Engineer: The target is bacterial methylthioribose-1-phosphate isomerase: MYKSISINKNKSVNILDQRLLPFQHKYIKTSDYKEVIKLIKSLAIRGAPAIGVAGAFACFFALKNLRNKKNYISSVEKSLNQIEKARPTAVNLSWSVERFRKIIMNNRYLPYLHCMELFYKEANRIYNEEKKVSERISFNGLKLIRNNYKILTHCNTGALATTGPGTALGIIDYANKKFENINLYATETRPLNQGSRLTVWESSMKGIDCTLICDSMVSYIINSENIDIIIVGADRIAMNGDTANKIGTYQLAITANYHKIPFYVAAPISTFDMDIVSGDDIIIEERSRDEILKLKNIRISKAVKVQNPAFDVTPNNLISGIVTEKGIIIKPNLKKIKKIFK

The starting design is a 92-residue minibinder: SRRRREHRRYLRSLADSDDDGDIVGFSPPLEALAQDFFDVMSDPGSSSSEARAAIARLEAYIAEYPDSDEVPDARFMRLMLREQLADDDDDD

This is the structural model for those sequences.
């Protein structure tokens, strides 16, 4: 068994270092919020839900670690800002930190020990809520699957990305337990290889029959293997249903549409950005060219120009539905999504 | 196979719905049981007695609604709870 993040009796956390997977299974035990920030920045912990939970415990640690406890509010507010800036585009991280800001705002005269108790309870609540959300998504997605299904997925969306079974891979994990002869196809997911490194590893740990493919092979495999459905995660969803996810997702949606197979997104409600109406407003992070150019045992000229967008946006008209903890939003649009938040 | 074609038609029928509230979820009787199930599964402090109580309610549902299209969902929730109990018993 493994967990992306777990809570110890002494209120420290263990974080599985995903940079070392699949070859080393190393947990980092910490109660230092600055260390948690470094782990988030370096992708030792990843996935929007898991980052949100790590951020929540970082908020608790920032308060617990204070030397001067008499005027703690200004100090902890500065630390909350530092935690949120660890990944400024991560909607789940900001969402988590804001819950701790609200505790301070609503309780500005609370004694330090009482505030620390509220912070710990809130971090645990966020942990358990994310686990329950992950389990609900995984169960709700079972309506999409039958015996003998061949399912294609992208990136890593399982237990490593959450505190529960996952989102897209969580659905696949539950499907493998409920149905017979489930076959998973996972893209390698260049340039960071979350599929080949993490999804393959989780599939082995969970007993899921997984075939790894290159990203460029998707259309060929869909046709030749008769893929039944594509299920992917999300990093941010606009209110009209436009979905930002790991680079390569838009290509999957296009080819799913061409082959007339369903394309589903699996994500918690907390992944929706209520401030953004359409995908046109989603800022796409550009990452280091070194992720493209630095391959073990392969030399690539440094003189080449490189673009490395970390995400892409799939328009809502290519999305069959979004599997959430509240149910499946079929053919998502602004009208349907507004109803979930009202 | 015939079952795959039928299921693809089902998925397409979901996409063709004109209903403004196209959120696919559980019927009210099963939703109440699902809430208990997810509470037990998500809480690391939940007891074996809470899991056994959730199983008993799922079994009552199956007995009361044996022809419901949602019986397979109730059986799967029961399976998951039974597996959790078996894991906890092995640790004892």
């Amino acid at each position: 068994m493994y967990k992306s993040i777990s809570i110890n009796k002494n209120k420290s956390v263990n974080i599985l270092d995903q940079r070392l997977l699949p070859f080393q299974h190393k947990y980092i035990k910490t109660s230092d919020y600055k260390e948690v920030i470094k782990l988030i920045k370096s992708l030792a912990i990843r996935g929007a839900p898991a980052i949100g939970v790590a951020g929540a415990f970082a908020c608790f640690f920032a308060l617990k670690n204070l030397r001067n406890k008499k005027n703690y509010i200004s100090s902890v507010e500065k630390s909350l800002n530092q935690i949120e800036k660890a990944r400024p585009t991560a909607v789940n991280l900001s969402w988590s930190v804001e819950r701790f800001r609200k505790i301070i705002m609503n309780n500005r005269y609370l004694p330090y020990l009482h505030c620390m108790e509220l912070f710990y309870k809130e971090a645990n609540r966020i942990y358990n809520e994310e686990k329950k959300v992950s389990e609900r998504i995984s169960f709700n997605g079972l309506k999409l699957i039958r015996n003998n299904y061949k399912i294609l997925t992208h990136c890593n969306t399982g237990a490593l990305a959450t505190t529960g079974p996952g989102t897209a891979l969580g659905i696949i994990d539950y499907a493998n337990k409920k149905f017979e002869n489930i076959n998973l196809y996972a893209t390698e997911t260049r340039p960071l290889n979350q599929g080949s490194r993490l999804t393959v590893w989780e599939s082995s740990m969970k007993g899921i029959d997984c075939t790894l493919i290159c990203d460029s092979m998707v259309s060929y495999i869909i046709n030749s293997e008769n893929i039944d459905i594509i299920i992917v995660g999300a990093d941010r969803i606009a209110m009209n249903g436009d979905t930002a996810n790991k680079i390569g997702t838009y290509q999957l949606a296009i080819t799913a549409n061409y082959h007339k197979i369903p394309f589903y997104v699996a994500a918690p409600i907390s992944t929706f950005d209520m401030d953004i109406v359409s995908g046109d407003d989603i800022i796409i992070e550009e990452r280091s060219r070194d992720e493209i150019l630095k391959l073990k045992n392969i030399r690539i000229s440094k003189a080449v120009k490189v673009q490395n967008p970390a995400f892409d946006v799939t328009p809502n008209n290519l999305i069959s539905g979004i599997v959430t903890e509240k149910g499946i939003i079929i053919k998502p649009n602004l009208k349907k999504i507004k109803k979930i938040f009202k | 196979s015939r079952r795959r074609r039928e299921h693809r038609r089902y998925l397409r029928s979901l996409a063709d719905s004109d209903d403004d509230g196209d959120i696919v979820g559980f019927s009210p009787p099963l939703e109440a049981l699902a809430q208990d199930f997810f509470d037990v599964m998500s809480d690391p402090g939940s007891s074996s007695s809470e899991a056994r109580a959730a199983i008993a309610r799922l079994e009552a549902y199956i007995a009361e609604y044996p022809d419901s299209d949602e019986v397979p969902d109730a059986r799967f929730m029961r399976l998951m709870l039974r597996e959790q109990l078996a894991d906890d018993d092995d640790d004892d």

How does it sit?

Analyst: Nothing here is measured in a lab: the structures are predicted, and each effect is judged from the modelled interface. Residues numbered above 92 are the target's. Binder helix 1 lies along Leu144 and Asp228, and a loop pairs its backbone with the strand holding Ile328 and Ile330. Helices 2 and 4 surround the target's Phe139, with acidic side chains reaching Lys132, Arg136 and Lys178.

Engineer: The first step changes glutamate 70 to arginine, aspartate 73 to glutamine and methionine 77 to tryptophan. What do the originals touch?

Analyst: Glu70 grazes Lys143, Asp73 forms a salt bridge with Lys178, and both Asp73 and Met77 rest on Phe139. The variant ranks far lower, and cannot be placed reliably. Added positive charge near lysines, or tryptophan's bulk, may be responsible.

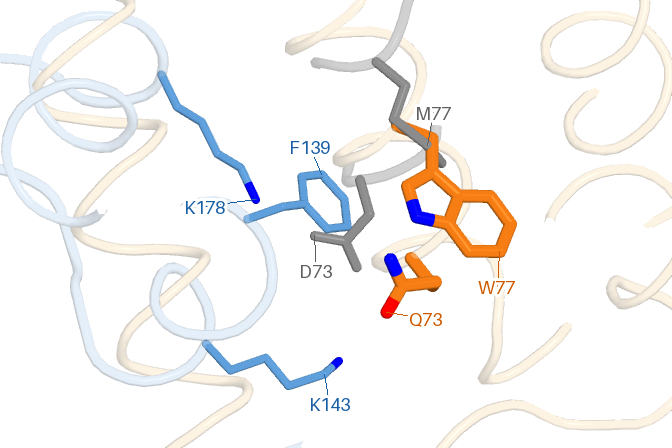
Aspartate 73 to glutamine and methionine 77 to tryptophan near Phe139, Lys143 and Lys178, with old side chains gray, new ones orange and target residues blue. In every panel, a dashed line is a polar contact in that particular model; the text counts only contacts that most of the models share.

Engineer: What about leucine 11 to lysine, glycine 21 to asparagine and phenylalanine 76 to methionine?

Analyst: Leu11 meets Leu144, Gly21 skims Lys339, and Phe76 nestles among Phe139, Leu142, Tyr174, Lys177 and Lys178. This also ranks far below the start. Lys11 turns to Pro262, Asn21 finds no partner, and Met76 keeps only Phe139 and Lys178. Poorer hydrophobic packing is a likely cause.

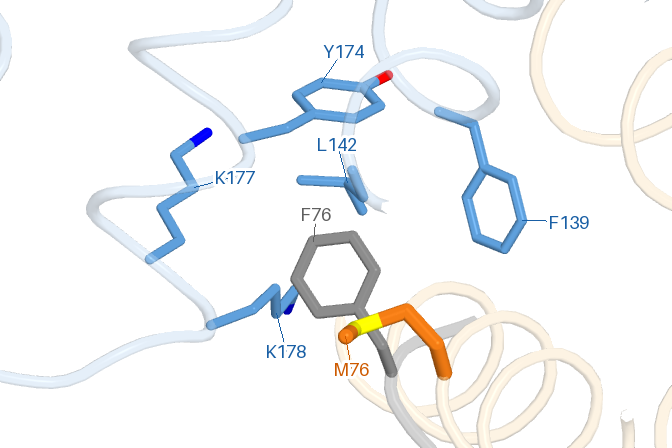
Phenylalanine 76 to methionine among Phe139, Leu142, Tyr174, Lys177 and Lys178.

Engineer: And arginine 12 to glutamate, glutamine 35 to glutamate and leucine 79 to methionine?

Analyst: Arg12 has no lasting contact, Gln35 brushes Lys132 and Arg136, and Leu79 just reaches Lys177. The design ranks higher and becomes the running best. Glu12 stays free, Glu35 forms salt bridges with Lys132 and Arg136, and Met79 lies against Lys177. Matching that basic patch plausibly helps, although Glu31 loses its bridge to Arg136.

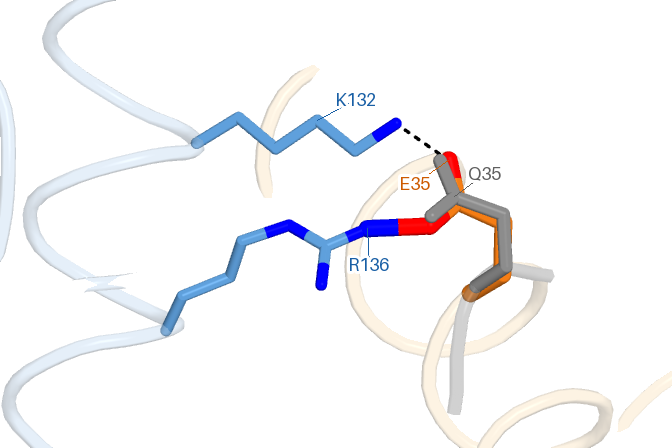
Glutamine 35 to glutamate beside Lys132 and Arg136.

Engineer: From there, glutamate 6 to aspartate, glutamate 35 to arginine and aspartate 73 to leucine?

Analyst: Glu6 is off the interface, while Glu35 and Asp73 hold their salt bridges. It ranks lower. Asp6 stays clear, Arg35 only grazes Arg136, and Leu73 touches Phe139, Leu142 and Lys178 without a charge pairing. Reversing the charge beside the basic patch probably costs something.

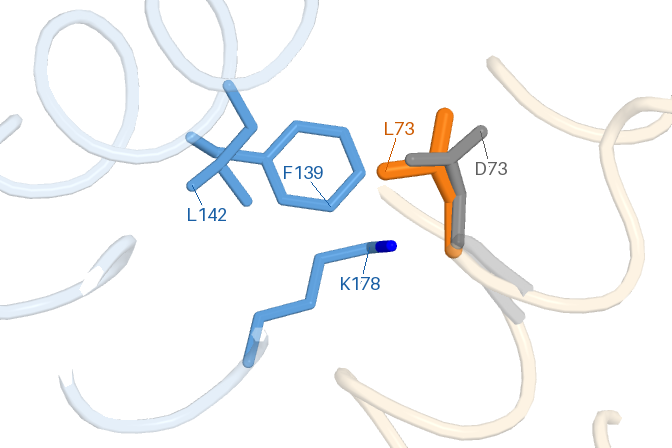
Aspartate 73 to leucine near Phe139, Leu142 and Lys178.

Engineer: Next come arginine 4 to leucine, arginine 8 to phenylalanine and phenylalanine 26 to tyrosine.

Analyst: In the running best, Arg4 hydrogen-bonds to the backbone of Ile222 and Ile227, Arg8 has no stable partner, and Phe26 lies on Phe139 and Lys143. These substitutions rank higher and carry forward. Leu4 meets Lys260 and Pro262, Phe8 covers Ser320, Ile330 and Lys331, and His7 switches from Tyr149 to Tyr264. Tyr26 adds a hydrogen bond to Phe139's backbone. Helix 1 seems to gain a nonpolar footing, though no substitution is isolated.

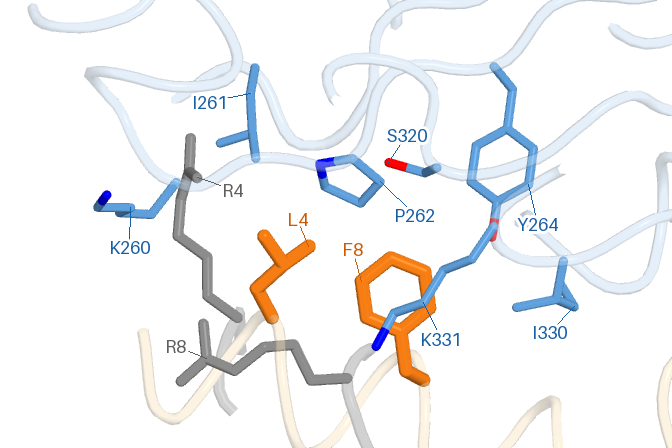
Arginine 4 to leucine and arginine 8 to phenylalanine near Lys260, Pro262, Ser320, Ile330 and Lys331, with the old binder overlaid on the new pose.

Engineer: How do phenylalanine 8 to tyrosine, glutamate 12 to aspartate and phenylalanine 76 to methionine fare?

Analyst: Phe8 covers its new patch, Glu12 skims Ile330, and Phe76 fills its pocket. The result ranks far lower. Tyr8 keeps its neighbors and hydrogen-bonds to Ser320, Asp12 changes little, and Met76 loses Phe139. Both Met76 variants fall steeply, suggesting that the ring matters.

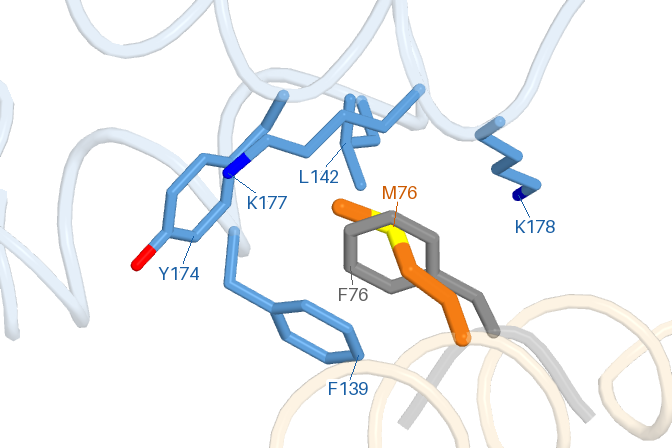
Phenylalanine 76 to methionine with Phe139, Leu142, Tyr174, Lys177 and Lys178.

Engineer: Take phenylalanine 8 to methionine, leucine 11 to proline and proline 72 to valine.

Analyst: Phe8 and Leu11 share Ile330, Leu11 also meets Leu144, and Pro72 grazes Lys178. This one ranks lower. The binder shifts: Met8 only brushes Pro262, Pro11 loses contact, and Leu4 leaves its patch. Val72 still grazes Lys178. Proline probably distorts helix 1.

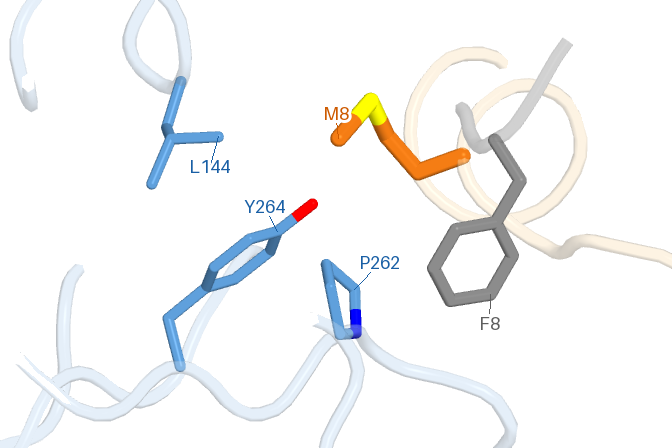
Phenylalanine 8 to methionine near Leu144, Pro262 and Tyr264, with the old binder overlaid on the new pose.

Engineer: What of histidine 7 to valine, leucine 14 to tryptophan and tyrosine 26 to glutamate?

Analyst: His7 touches Pro262 and hydrogen-bonds to Tyr264, Leu14 skims Lys143, and Tyr26 spans Phe139 and Lys143. Together they rank far lower. Val7 merely brushes Tyr149, Trp14 finds nothing, and Glu26 keeps only Phe139, without the hydrogen bond. Losing the rings at 7 and 26 may loosen both areas.

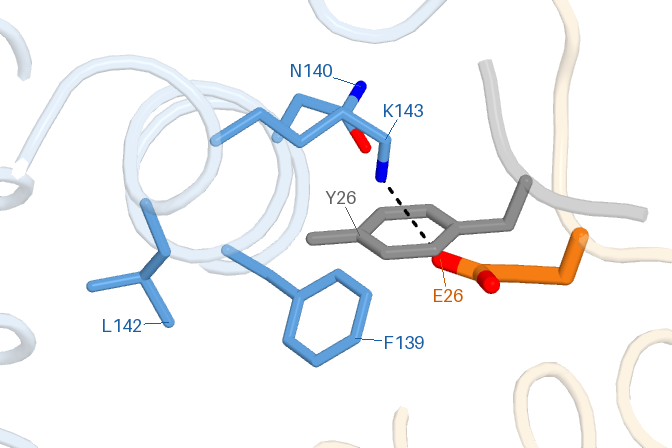
Tyrosine 26 to glutamate beside Phe139, Asn140, Leu142 and Lys143.

Engineer: And phenylalanine 8 to methionine, glutamate 12 to arginine and aspartate 39 to glutamate?

Analyst: Phe8 covers Ser320, Ile330 and Lys331, Glu12 skims Ile330, and Asp39 pairs with Lys132. The ranking is about level, so the running best stays. Met8 keeps Ser320 and Lys331, Arg12 takes up Ile330, and Glu39 preserves the salt bridge. Methionine looks tolerable here, which points toward proline in the earlier step.

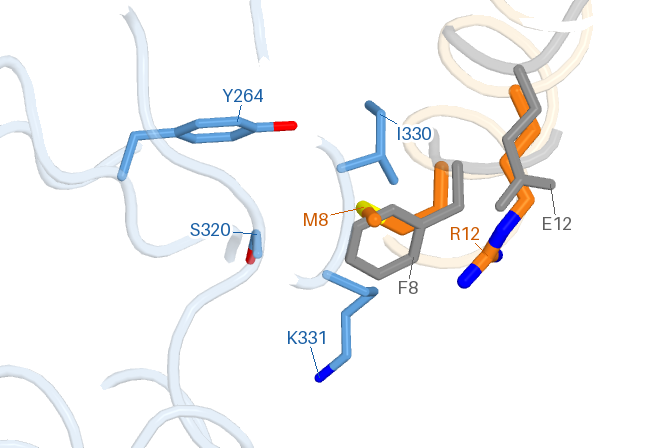
Phenylalanine 8 to methionine and glutamate 12 to arginine near Tyr264, Ser320, Ile330 and Lys331.

Engineer: Then aspartate 22 to glutamate, phenylalanine 37 to isoleucine and methionine 79 to phenylalanine?

Analyst: Asp22 touches Lys336 and pairs with Lys339, Phe37 grazes Tyr174, and Met79 lies on Lys177. Again the rank holds, and nothing is kept. Glu22 loses the bridge but bonds to Ile330 through its backbone, Ile37 is out of contact, and Phe79 retains Lys177. Bridges gained by Glu31 and Glu83 may compensate.

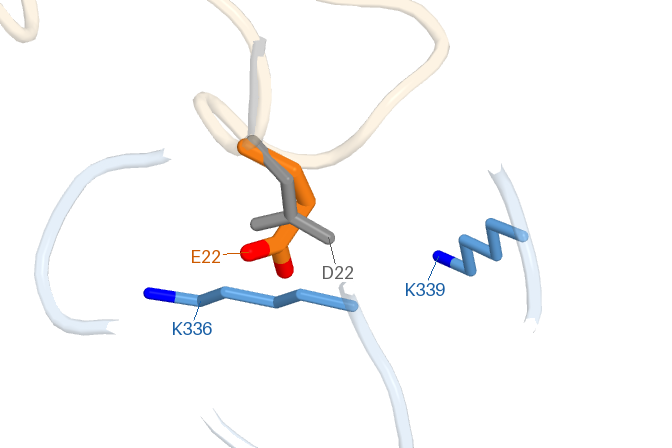
Aspartate 22 to glutamate beside Lys336 and Lys339.

Engineer: Consider alanine 34 to tyrosine, glutamate 35 to arginine and phenylalanine 37 to tyrosine.

Analyst: Ala34 brushes Phe139, Glu35 bridges Lys132 and Arg136, and Phe37 grazes Tyr174. The combination ranks far lower. Tyr34 reaches Phe139 and hydrogen-bonds to Asn140, but Arg35 and Tyr37 have no steady partners, and Tyr26 loses its hydrogen bond. Charge reversal is again suspect, perhaps with crowding from Tyr34.

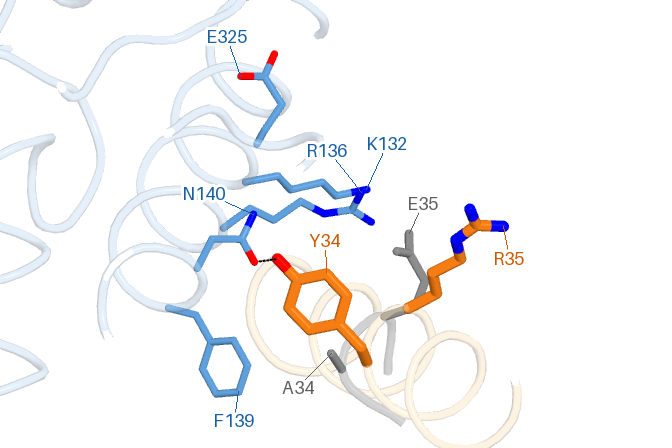
Alanine 34 to tyrosine and glutamate 35 to arginine near Lys132, Arg136, Phe139 and Asn140.

Engineer: What happens with tyrosine 26 to phenylalanine, aspartate 73 to phenylalanine and methionine 77 to leucine?

Analyst: All the originals touch Phe139, with Tyr26 bonding to its backbone and Asp73 also pairing with Lys178. It ties with the running best, which stays. Phe26 and Leu77 keep the packing, and Phe73 spreads across Phe139, Leu142, Lys143 and Lys178. Broader packing may offset the lost polar bonds.

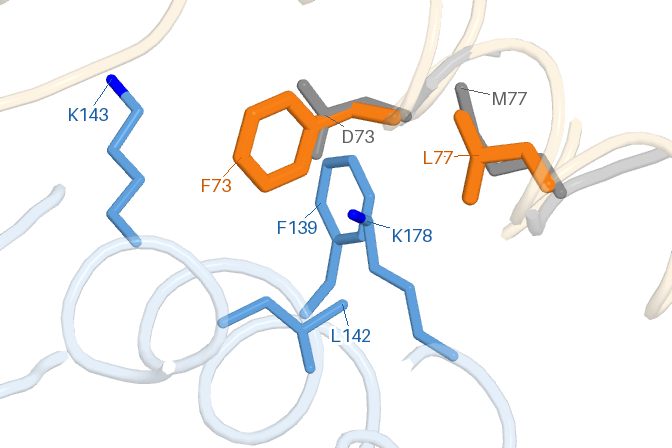
Aspartate 73 to phenylalanine and methionine 77 to leucine near Phe139, Leu142, Lys143 and Lys178.

Engineer: How about phenylalanine 38 to tyrosine, methionine 41 to histidine and methionine 77 to leucine?

Analyst: Phe38 lies along Lys132, Glu135, Arg136 and Phe139, Met41 skims Lys131 and Glu135, and Met77 rests on Phe139. This set ranks higher, making it the running best. Tyr38 and Leu77 keep those neighbors, and His41 hydrogen-bonds to Glu135. That bond may help, though Ser42 loses its own to Glu135 and Glu35 lets go of Lys132.

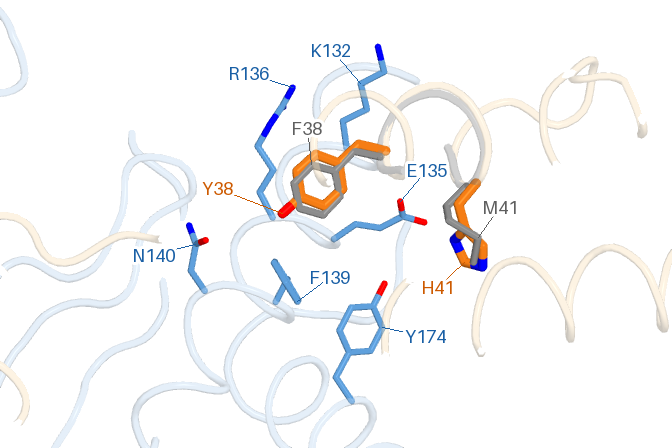
Phenylalanine 38 to tyrosine and methionine 41 to histidine near Lys132, Glu135, Arg136 and Phe139.

Engineer: And tyrosine 10 to arginine, glycine 25 to isoleucine and aspartate 36 to alanine?

Analyst: Tyr10 brushes Lys143 and Arg146, Gly25 grazes Lys143, and Asp36 has no partner. The rank is essentially unchanged, so these are dropped. Arg10 hydrogen-bonds to Lys143's backbone but sits near the like charge of Arg146, and the effects may cancel. Ile25 makes only glancing contacts, and Ala36 none.

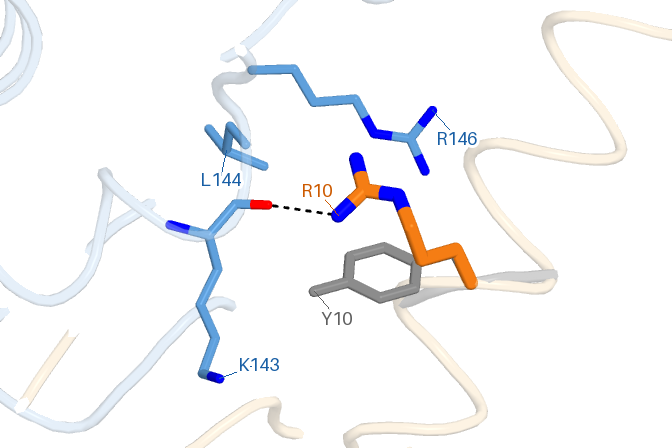
Tyrosine 10 to arginine beside Lys143, Leu144 and Arg146.

Engineer: Which design is best overall?

Analyst: The one carrying Leu4, Phe8, Glu12, Tyr26, Glu35, Tyr38, His41, Leu77 and Met79. It ranks far higher than the start, with a confidently predicted interface: SRRLREHFRYLESLADSDDDGDIVGYSPPLEALAEDFYDVHSDPGSSSSEARAAIARLEAYIAEYPDSDEVPDARFLRMMLREQLADDDDDD

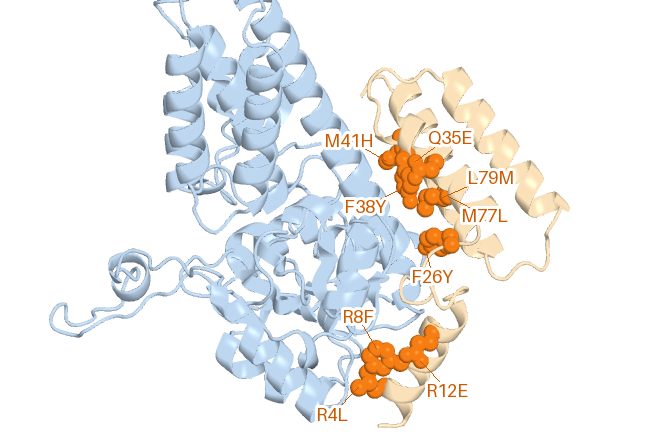
The final complex, with the target pale blue, the binder pale orange and changed side chains as orange spheres.

Engineer: What does this target want from a binder?

Analyst: The predictions favor surrounding the target's Phe139 with rings at binder positions 26, 38 and 76, plus leucine or methionine at 77. Position 73 takes aspartate or phenylalanine. They favor acids at 35 and 39 facing Arg136 and Lys132, and histidine at 41 for Glu135. On helix 1, they favor nonpolar residues at 4, 8 and 11 and histidine at 7, while the loop keeps its backbone pairing with Ile328 and Ile330.

Since substitutions come in groups, individual blame is inferred, but the predictions argue against arginine at 35, methionine at 76, proline or lysine at 11, and giving up the rings at 7 and 26.